Substitutions in a nanobody against a Commensalibacter tRNA-binding protein

The target is a tRNA-binding protein from Commensalibacter, or possibly one domain of it: MANPSPSFSFDIRAGTIIDATANSSLGSYLLKVNFGSIIGIRTCVLHTAPHIRAESLLEKHVCAIINFPEYKKNIKTLNTILLCMPDTHGHYVPIQPDHCIPNGGSLFS

The starting binder is a nanobody (VHH): QVQLVETGGGLVQAGGSLRLSCVASGGEFRILFPGWFRQAPGKERDFVAGINVKTGNTYYQDSVKGRFTISRDNAKNTVYLQMNSLKPEDTAVYYCKASIGGSDPYGGIDSVWGRGTLVTVSS

Backbone model:
């Protein structure tokens, strides 16, 4: 495929949650996610049920779009979108690899 | 209410060391994710180091890895940040943060912040 790049193409990477901070004004968590030393630590929003315990989030492996155009959420400027699916109650659950994937690992199809 | 108090900040020459302490008080709480953040003038508060108290795993911002060590003293309910080989770019107000698990299994995580302690590293 010769290749003009698409004008829009998501770069999806695996990372590890290393911090979670409740953001009660948004009904969410602000997560710090480690995507390895090249990409670094990024801030992601997780919209979740109030019953999710922080200990279940820490060290969880997740997937995110790391090249999203910058946007503001509250007073934060973000460029990373956590990939989630709604559960049976409509609460977002992060998509996870089945096995440990190195931080910064790329999604392939 | 849980309160966090940081101590140990001050003025130090480049290449020096400081040890920050964060003492938690104020009731029967389990501190789940103690950590340190810092805020340099004109910048956002940013992650420095964290520890998962259940597993003992530690996490560091790349710029401090190998120089800073987070640790915890369970008996004293205290979290430490040992800062070695300090550089002028480490100058900031350092904040202790804890994610507190309540007794409600359906409650979210509460995040509690200390008032901060100033670290100044002169060249």
């Amino acid at each position: 495929m010769a290749n003009p790049s698409p004008s829009f193409s998501f770069d999806i990477r695996a990372g590890t949650i290393i911090d979670a901070t409740a953001n009660s004004s948004l009904g969410s968590y602000l997560l710090k996610v480690n995507f390895g030393s090249i990409i670094g630590i990024r801030t992601c929003v997780l919209h979740t049920a109030p019953h999710i315990r922080a200990e279940s989030l820490l060290e969880k492996h997740v997937c995110a779009i790391i090249n999203f155009p910058e946007y503001k959420k509250n007073i934060k400027t973000l460029n990373t979108i956590l990939l989630c699916m709604p559960d049976t109650h409509g609460h977002y659950v992060p998509i996870q690899p089945d096995h440990c994937i190195p931080n910064g690992g790329s999604l392939f199809s | 209410q849980v309160q966090l108090v940081e101590t140990g900040g001050g003025l130090v020459q480049a290449g020096g060391s400081l040890r920050l302490s964060c003492v938690a008080s104020g009731g029967e709480f389990r501190i789940l994710f103690p950590g340190w953040f810092r805020q340099a003038p004109g910048k956002e508060r940013d992650f420095v180091a964290g520890i998962n108290v259940k597993t003992g795993n530690t996490y560091y911002q790349d710029s401090v890895k190998g120089r800073f060590t987070i640790s915890r003293d369970n008996a004293k309910n205290t979290v430490y940040l040992q800062m070695n080989s300090l550089k002028p770019e480490d100058t900031a107000v350092y904040y202790c943060k804890a994610s507190i698990g309540g007794s409600d299994p359906y409650g979210g995580i509460d995040s509690v912040w200390g008032r901060g302690t100033l670290v100044t590293v002169s060249s």

The target site includes strand residues I18 to A22, Y29 and K32, loop residues R53, L58 and E59's other close neighbours, with A54 and E55 in a helix and E59 itself in a strand. Numbering runs sequentially along each chain, without an antibody scheme. Nothing here is measured: all structures and effects on binding are computed. The starting design is the current lead until a variant outranks it. It has no reliably modelled position on the target, so its contacts are unknown.

Problem. Binder T55, in CDR2, has no known target partner. How would you characterise the predicted impact of T55P on the bound state?

Solution. The bound state is predicted to be destabilised, and the variant is dropped. Proline removes a hydroxyl and a backbone NH and restricts the loop, but without a dependable complex the cause stays open.

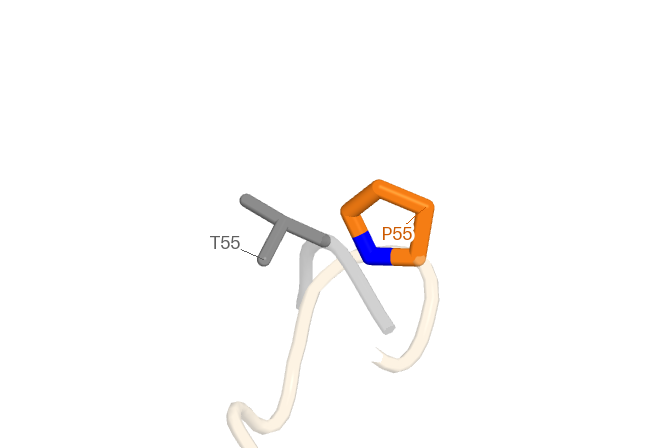
T55P, with the old binder laid onto the new pose and no target residue near enough to draw; close-ups show old side chains gray, new ones orange and target residues blue. In every panel, a dashed line is a polar contact in that particular model; some don't hold up in repeat predictions, and the text doesn't count them.

Problem. Binder Y59 lies in CDR2, and K97 and Y106 in CDR3, all without established contacts. Would swapping the current lead for the Y59I, K97Y, Y106Q variant improve predicted binding?

Solution. No, it is a setback, and the lead stays. The substitutions remove a positive charge and redistribute aromatic rings. The variant finds no settled placement, and none of the three can be singled out.

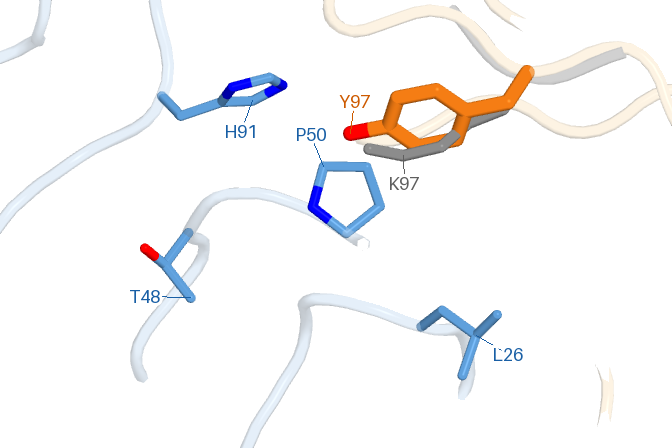
K97Y with target L26, T48, P50 and H91, the old binder laid onto the new pose.

Problem. Y59K replaces that CDR2 tyrosine, whose partners are unknown, with a flexible, positive side chain. Is the target predicted to be bound less tightly?

Solution. Yes, less tightly, so the tyrosine stays. Losing its flat packing surface may matter, though no trustworthy contacts show this.

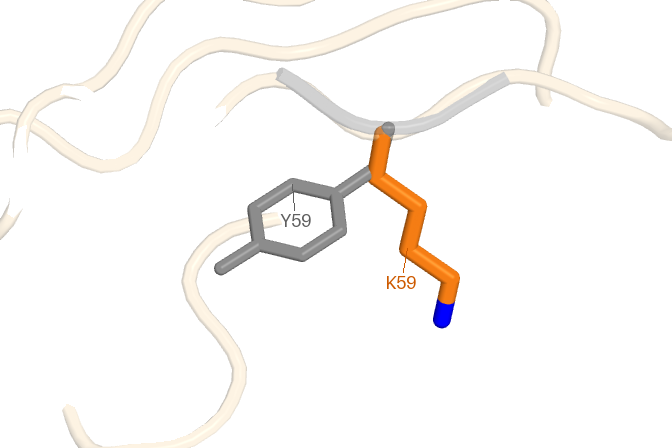
Y59K, the old binder laid onto the new pose, with no target residue in drawing range.

Problem. Binder N52 is a polar CDR2 residue with no assigned contact. If you tried N52L, what outcome for binding would you anticipate?

Solution. A decline is predicted, and N52 is kept. Leucine is similar in size but its side chain cannot form hydrogen bonds, a possible cost that the uncertain placement leaves unconfirmed.

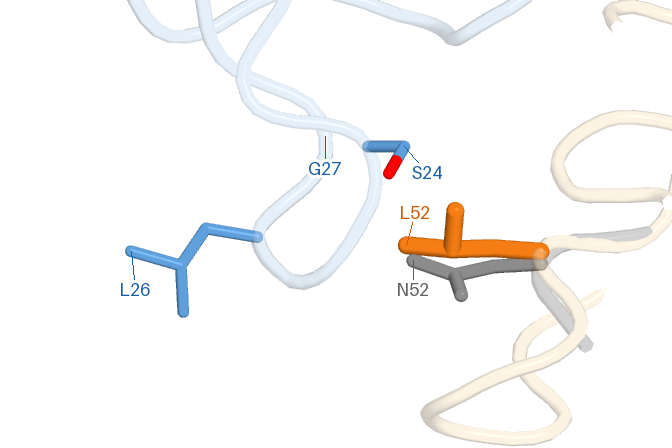
N52L with target S24, L26 and G27, the old binder laid onto the new pose.

Problem. Binder F33 in CDR1, Y59 in CDR2 and G107 in CDR3 have no defined partners. Explain briefly how F33R, Y59I and G107L together change predicted binding.

Solution. They erode it and are discarded. Two aromatic rings and a flexible glycine go at once, and no credible complex emerges to separate their effects.

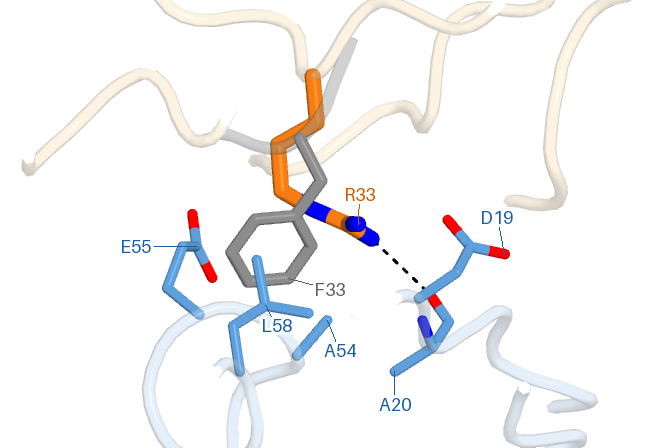
F33R with target D19, A20, A54, E55 and L58.

Problem. Consider N52K and N57L in CDR2 with S111N in CDR3, replacing small polar residues whose contacts are unknown. Are they worth making?

Solution. Probably not; binding is predicted to fall, and the lead stands. The variant adds charge and hydrophobic bulk to CDR2, but its position is too uncertain to explain the loss.

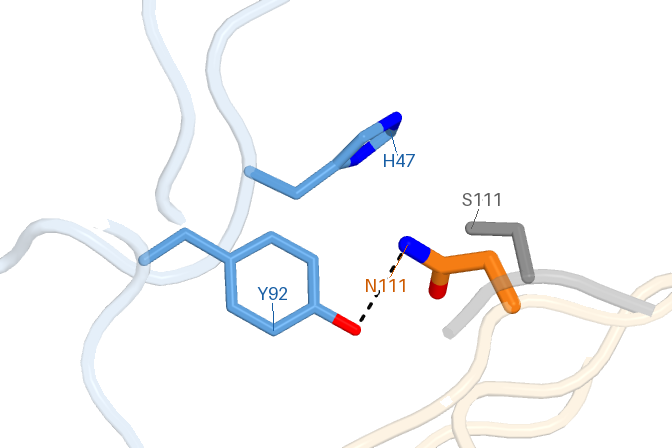
S111N with target H47 and Y92, the old binder laid onto the new pose.

Problem. Binder D104, G107 and S111 all sit in CDR3, without known partners. How would you characterise the predicted impact of D104F, G107D and S111D on the bound state?

Solution. It is destabilised in the model, so the variant is set aside. The loop gains a ring and becomes more negative overall, with no reliable contacts to tell which matters.

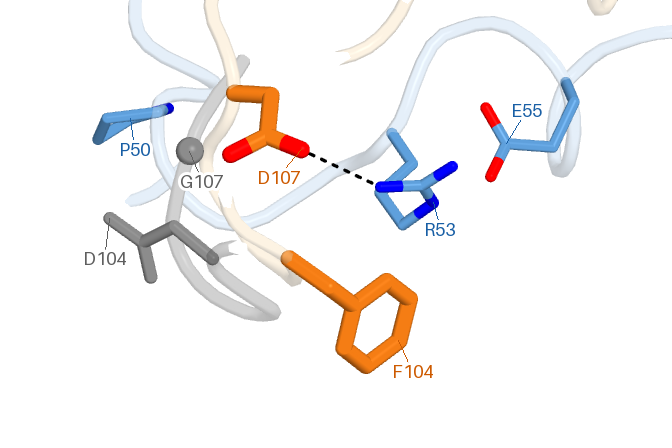
G107D and D104F with target P50, R53 and E55.

Problem. F33N, Y59R and K97S alter one residue in each CDR, none with an established contact. Would swapping the current lead for this variant improve predicted binding?

Solution. No, it is a setback, and the lead is unchanged. Two rings become polar side chains and a lysine is shortened. The binder's placement remains unresolved, as does the reason.

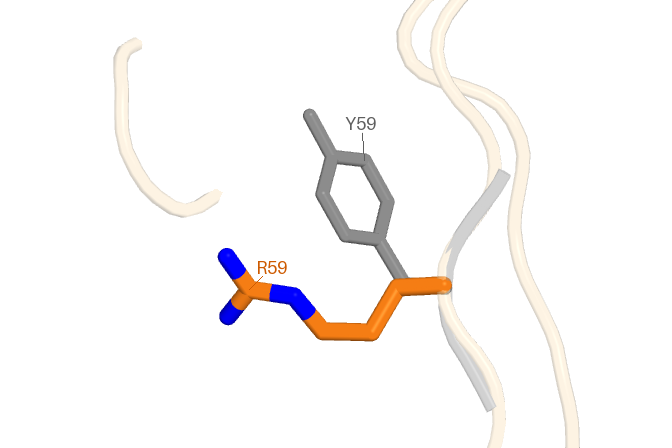
Y59R, the old binder laid onto the new pose, with no target residue close enough to show.

Problem. Y59W gives CDR2 a larger aromatic in place of the tyrosine, whose contacts remain undefined. Is the target predicted to be bound less tightly?

Solution. Yes, less tightly, and Y59 stays. No firm complex appears. Since both lysine and tryptophan fall short alone, tyrosine's particular shape or hydroxyl may count.

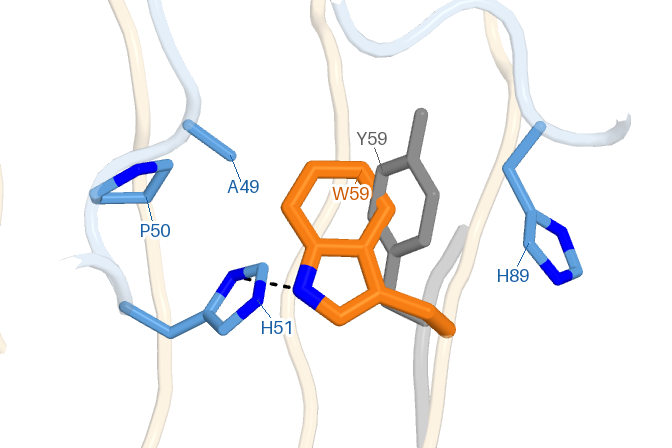
Y59W with target A49, P50, H51 and H89, the old binder laid onto the new pose.

Problem. Binder T55 in CDR2 has no identified partner. If you tried T55E, what outcome for binding would you anticipate?

Solution. A decline is predicted, and the substitution is dropped. Glutamate, like proline, removes the hydroxyl, and it adds length and negative charge. Without a dependable placement, these are only candidate causes.

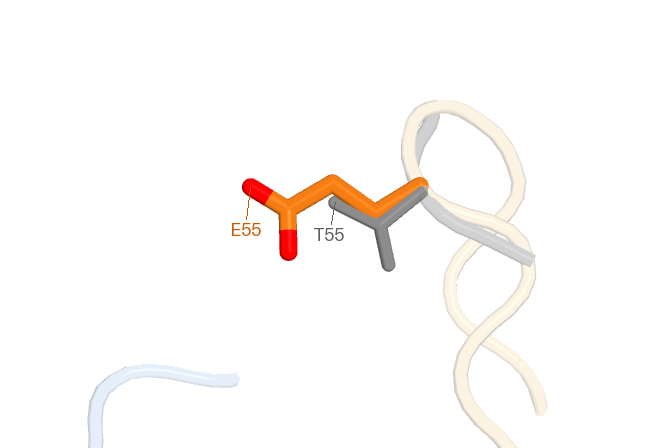
T55E, the old binder laid onto the new pose, with no target residue near enough to draw.

Problem. Binder K97, at the start of CDR3, has no assigned contact. Explain briefly how K97S alone changes predicted binding.

Solution. It erodes binding in the model, so K97 stays. The variant has no settled position either, but this isolated change suggests that lysine's reach or charge is useful.

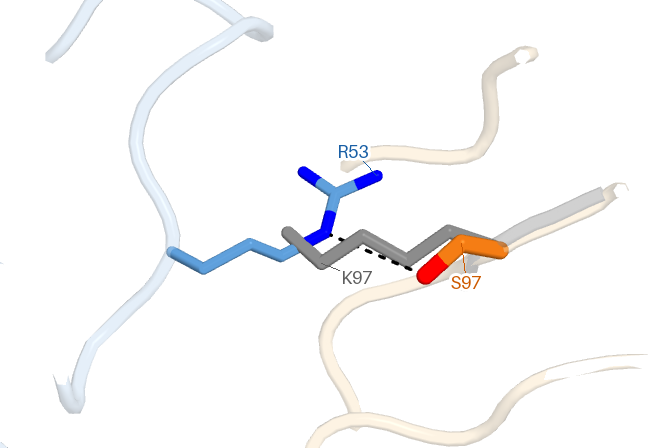
K97S with target R53, the old binder laid onto the new pose.

Problem. Consider T55S in CDR2 with S99N and G107S in CDR3, replacing small residues whose contacts are unknown. Are they worth making?

Solution. Probably, yes. A large gain in binding is predicted, and this variant becomes the current lead, with a defined pose. Binder S55 hydrogen-bonds to target E59. Binder N99 hydrogen-bonds to the backbone of target A20 and rests against A54, while binder S107 makes no lasting contact.

Serine keeps a hydroxyl that can donate to a carboxylate, which proline and glutamate lack. Threonine has one too, so shedding its methyl may ease the fit. Asparagine's longer amide plausibly helps it reach the target backbone. No variant isolates any of the three, so they share the credit.

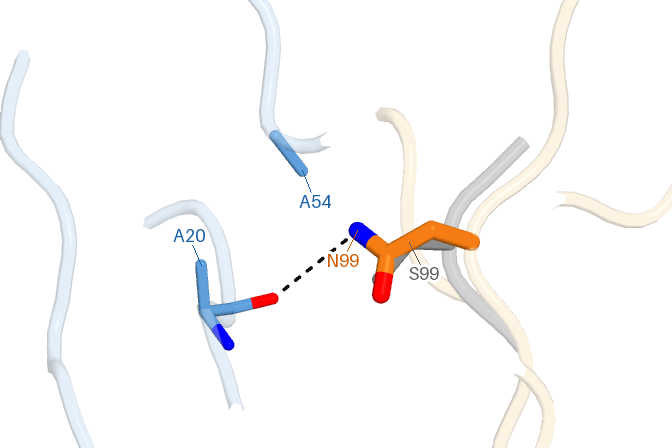
S99N with target A20 and A54.

Problem. In the current lead, binder N52 in CDR2 lies against target L58 and E59 and hydrogen-bonds to E59. How would you characterise the predicted impact of N52S on the bound state?

Solution. The bound state is predicted to be stabilised, and the variant becomes the current lead. S52 keeps both the bond and the packing with target E59 but leaves L58. Binder F33 now meets target E59, binder N99 meets target L58, and the backbone of binder S103 hydrogen-bonds to target R53. Lost are the salt bridge from binder K54 to target E55 and the packing of binder N57 and K97 on target E59 and T21, respectively.

A smaller hydrogen-bond donor probably lets its neighbours settle closer. This fits the earlier loss with leucine, which is neither smaller nor a donor.

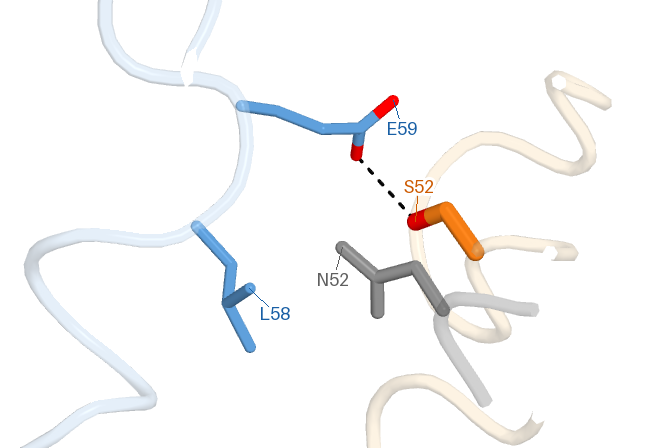
N52S with target L58 and E59.

Problem. Binder Y59 in CDR2 contacts target I18 and E59, hydrogen-bonding to the latter. In CDR3, the S103 backbone bonds to target R53, and D110 grazes target A22 and Y29. Would swapping the current lead for the Y59F, S103E, D110F variant improve predicted binding?

Solution. No, it is a large setback, and the lead stays. Binder F59 keeps the packing but has no hydroxyl for the hydrogen bond. Binder E103 and F110 hold no steady contacts, the pose shifts, and binder N99 leaves target A54. The missing hydroxyl is a plausible cost, but either CDR3 substitution could also displace the loop.

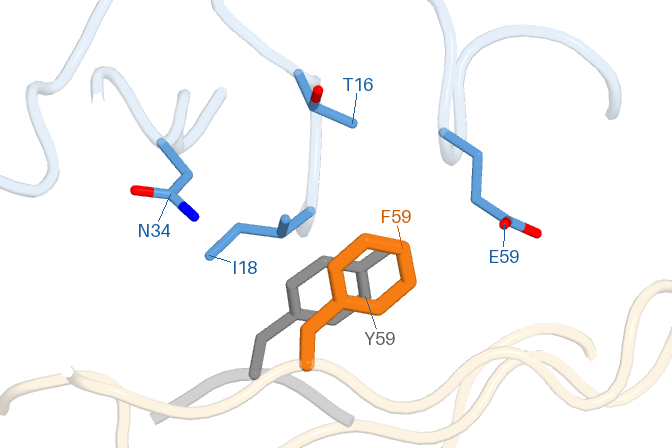
Y59F with target T16, I18, N34 and E59.

Problem. In CDR3, binder G101 and G102 brush target E55, and binder P105 rests on target R53. After G101F, G102F and P105V, is the target predicted to be bound less tightly?

Solution. Yes, far less tightly, and the variant is rejected. It no longer has a reliable placement. Two large rings may crowd the target's helix, or losing the glycines and proline may reshape the loop; the effects cannot be separated.

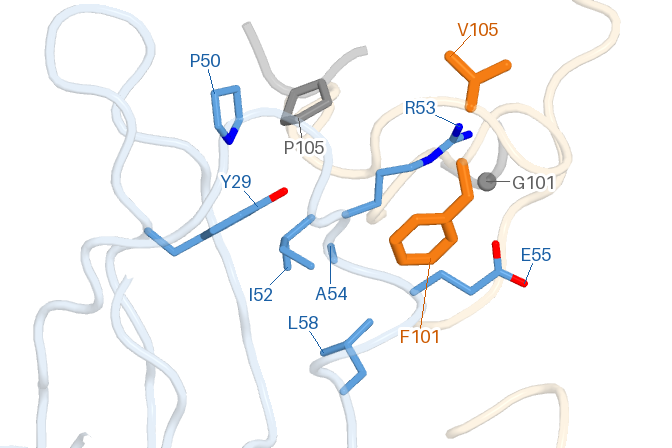
P105V and G101F with target Y29, P50, I52, R53, A54, E55 and L58, the variant laid onto the earlier design's pose.

Problem. Binder L32 in CDR1 leans on target E55, binder S52 in CDR2 touches and bonds to target E59, and binder G102 in CDR3 skims target E55. If you tried L32Y, S52N and G102D, what outcome for binding would you anticipate?

Solution. A decline is predicted, so the lead stands. Binder Y32 still meets target E55, binder N52 keeps the bond to target E59 and regains L58, and binder D102 has no stable partner. The pose shifts: binder F33 trades target I18 and E59 for A54 and E55, binder N99 loses target L58, and the salt bridge from binder K54 returns.

Reversing the favourable N52S probably contributes. An aspartate near target E55 may also be repelled, though neither effect is isolated here.

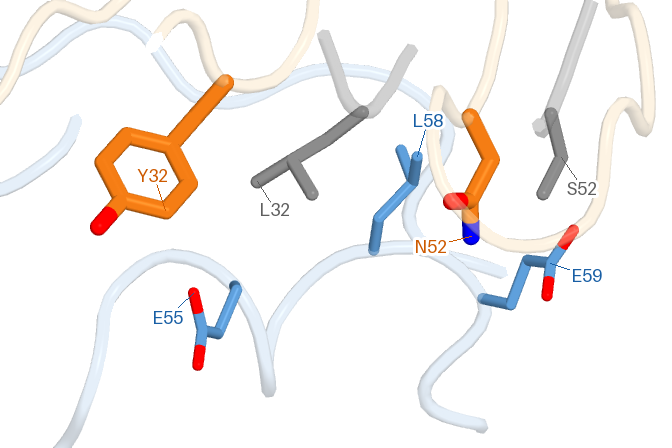
S52N and L32Y with target E55, L58 and E59.

Problem. In CDR3, binder G101 and G102 lightly touch target E55, and binder Y106 lies against target P50. Explain briefly how G101A, G102P and Y106I change predicted binding.

Solution. They boost it, and the variant becomes the current lead. Binder A101 still only grazes target E55, while P102 and I106 make no persistent contact. Binder K97 regains target T21. Binder S52 loses its packing with target E59, and target R53 loses the S103 backbone bond and its packing with P105.

These contacts do not explain the gain. Alanine and proline may stiffen the loop in a useful shape without the bulk of phenylalanine, but that is an inference about substitutions made together.

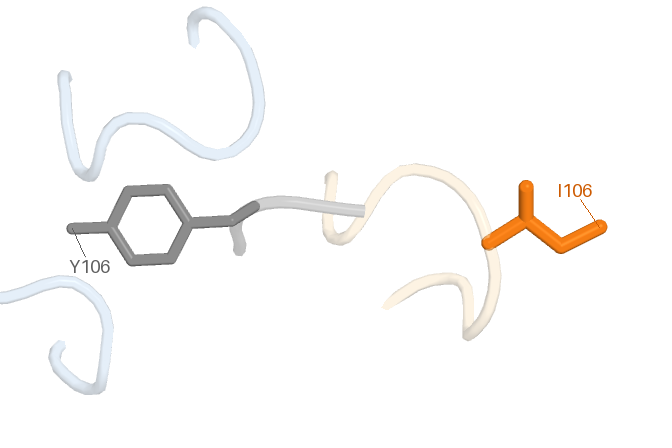
Y106I, the old binder laid onto the new pose, with no target residue in drawing range.

The best design carries N52S, T55S, S99N, G101A, G102P, Y106I and G107S. It is predicted to bind far better than the start, with moderate confidence in its interface: QVQLVETGGGLVQAGGSLRLSCVASGGEFRILFPGWFRQAPGKERDFVAGISVKSGNTYYQDSVKGRFTISRDNAKNTVYLQMNSLKPEDTAVYYCKANIAPSDPISGIDSVWGRGTLVTVSS

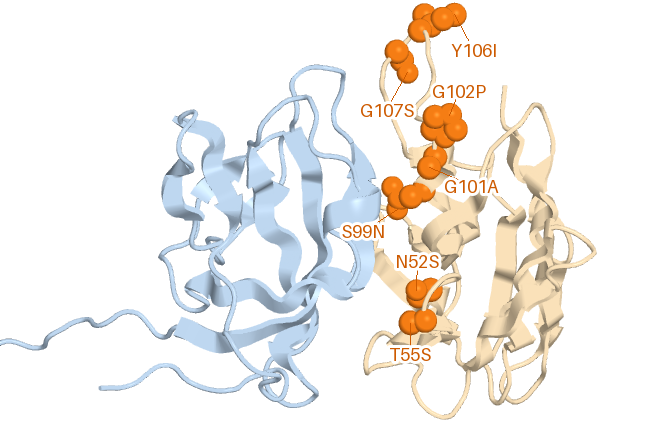
The whole final complex, target pale blue and binder pale orange, with side chains that differ from the start as orange spheres.

The predictions favor surrounding target E59 with neutral hydrogen-bond donors: binder S52, S55, N57 and Y59. Serine at 52 is the one gain shown in isolation. They also favor aromatic cover for the target's hydrophobic patch, with binder F33 on I18 and L58, Y59 on I18, and framework F47 on I18, K32 and I41.

Along the target's D19 to A22 strand, the favored side chains are long and positive at binder 97, forming a salt bridge to D19 and hydrogen bonds to A20 and T21, an amide at 99 for the A20 backbone, and serine at 111 for the A22 backbone. Binder D110 bonds to target Y29 and the A54 backbone, and the S103 side chain to target R53. Binder R30 and E44 pair with the opposite charges of target E55 and K76, though neither was varied.

The predictions argue against leucine at binder 52, proline or glutamate at 55, lysine or tryptophan at 59, and serine at 97, all judged in the starting design. On evidence from combined substitutions only, they favor keeping the Y59 hydroxyl and placing compact, uncharged residues at 101 and 102, avoiding large rings or an acid beside target E55.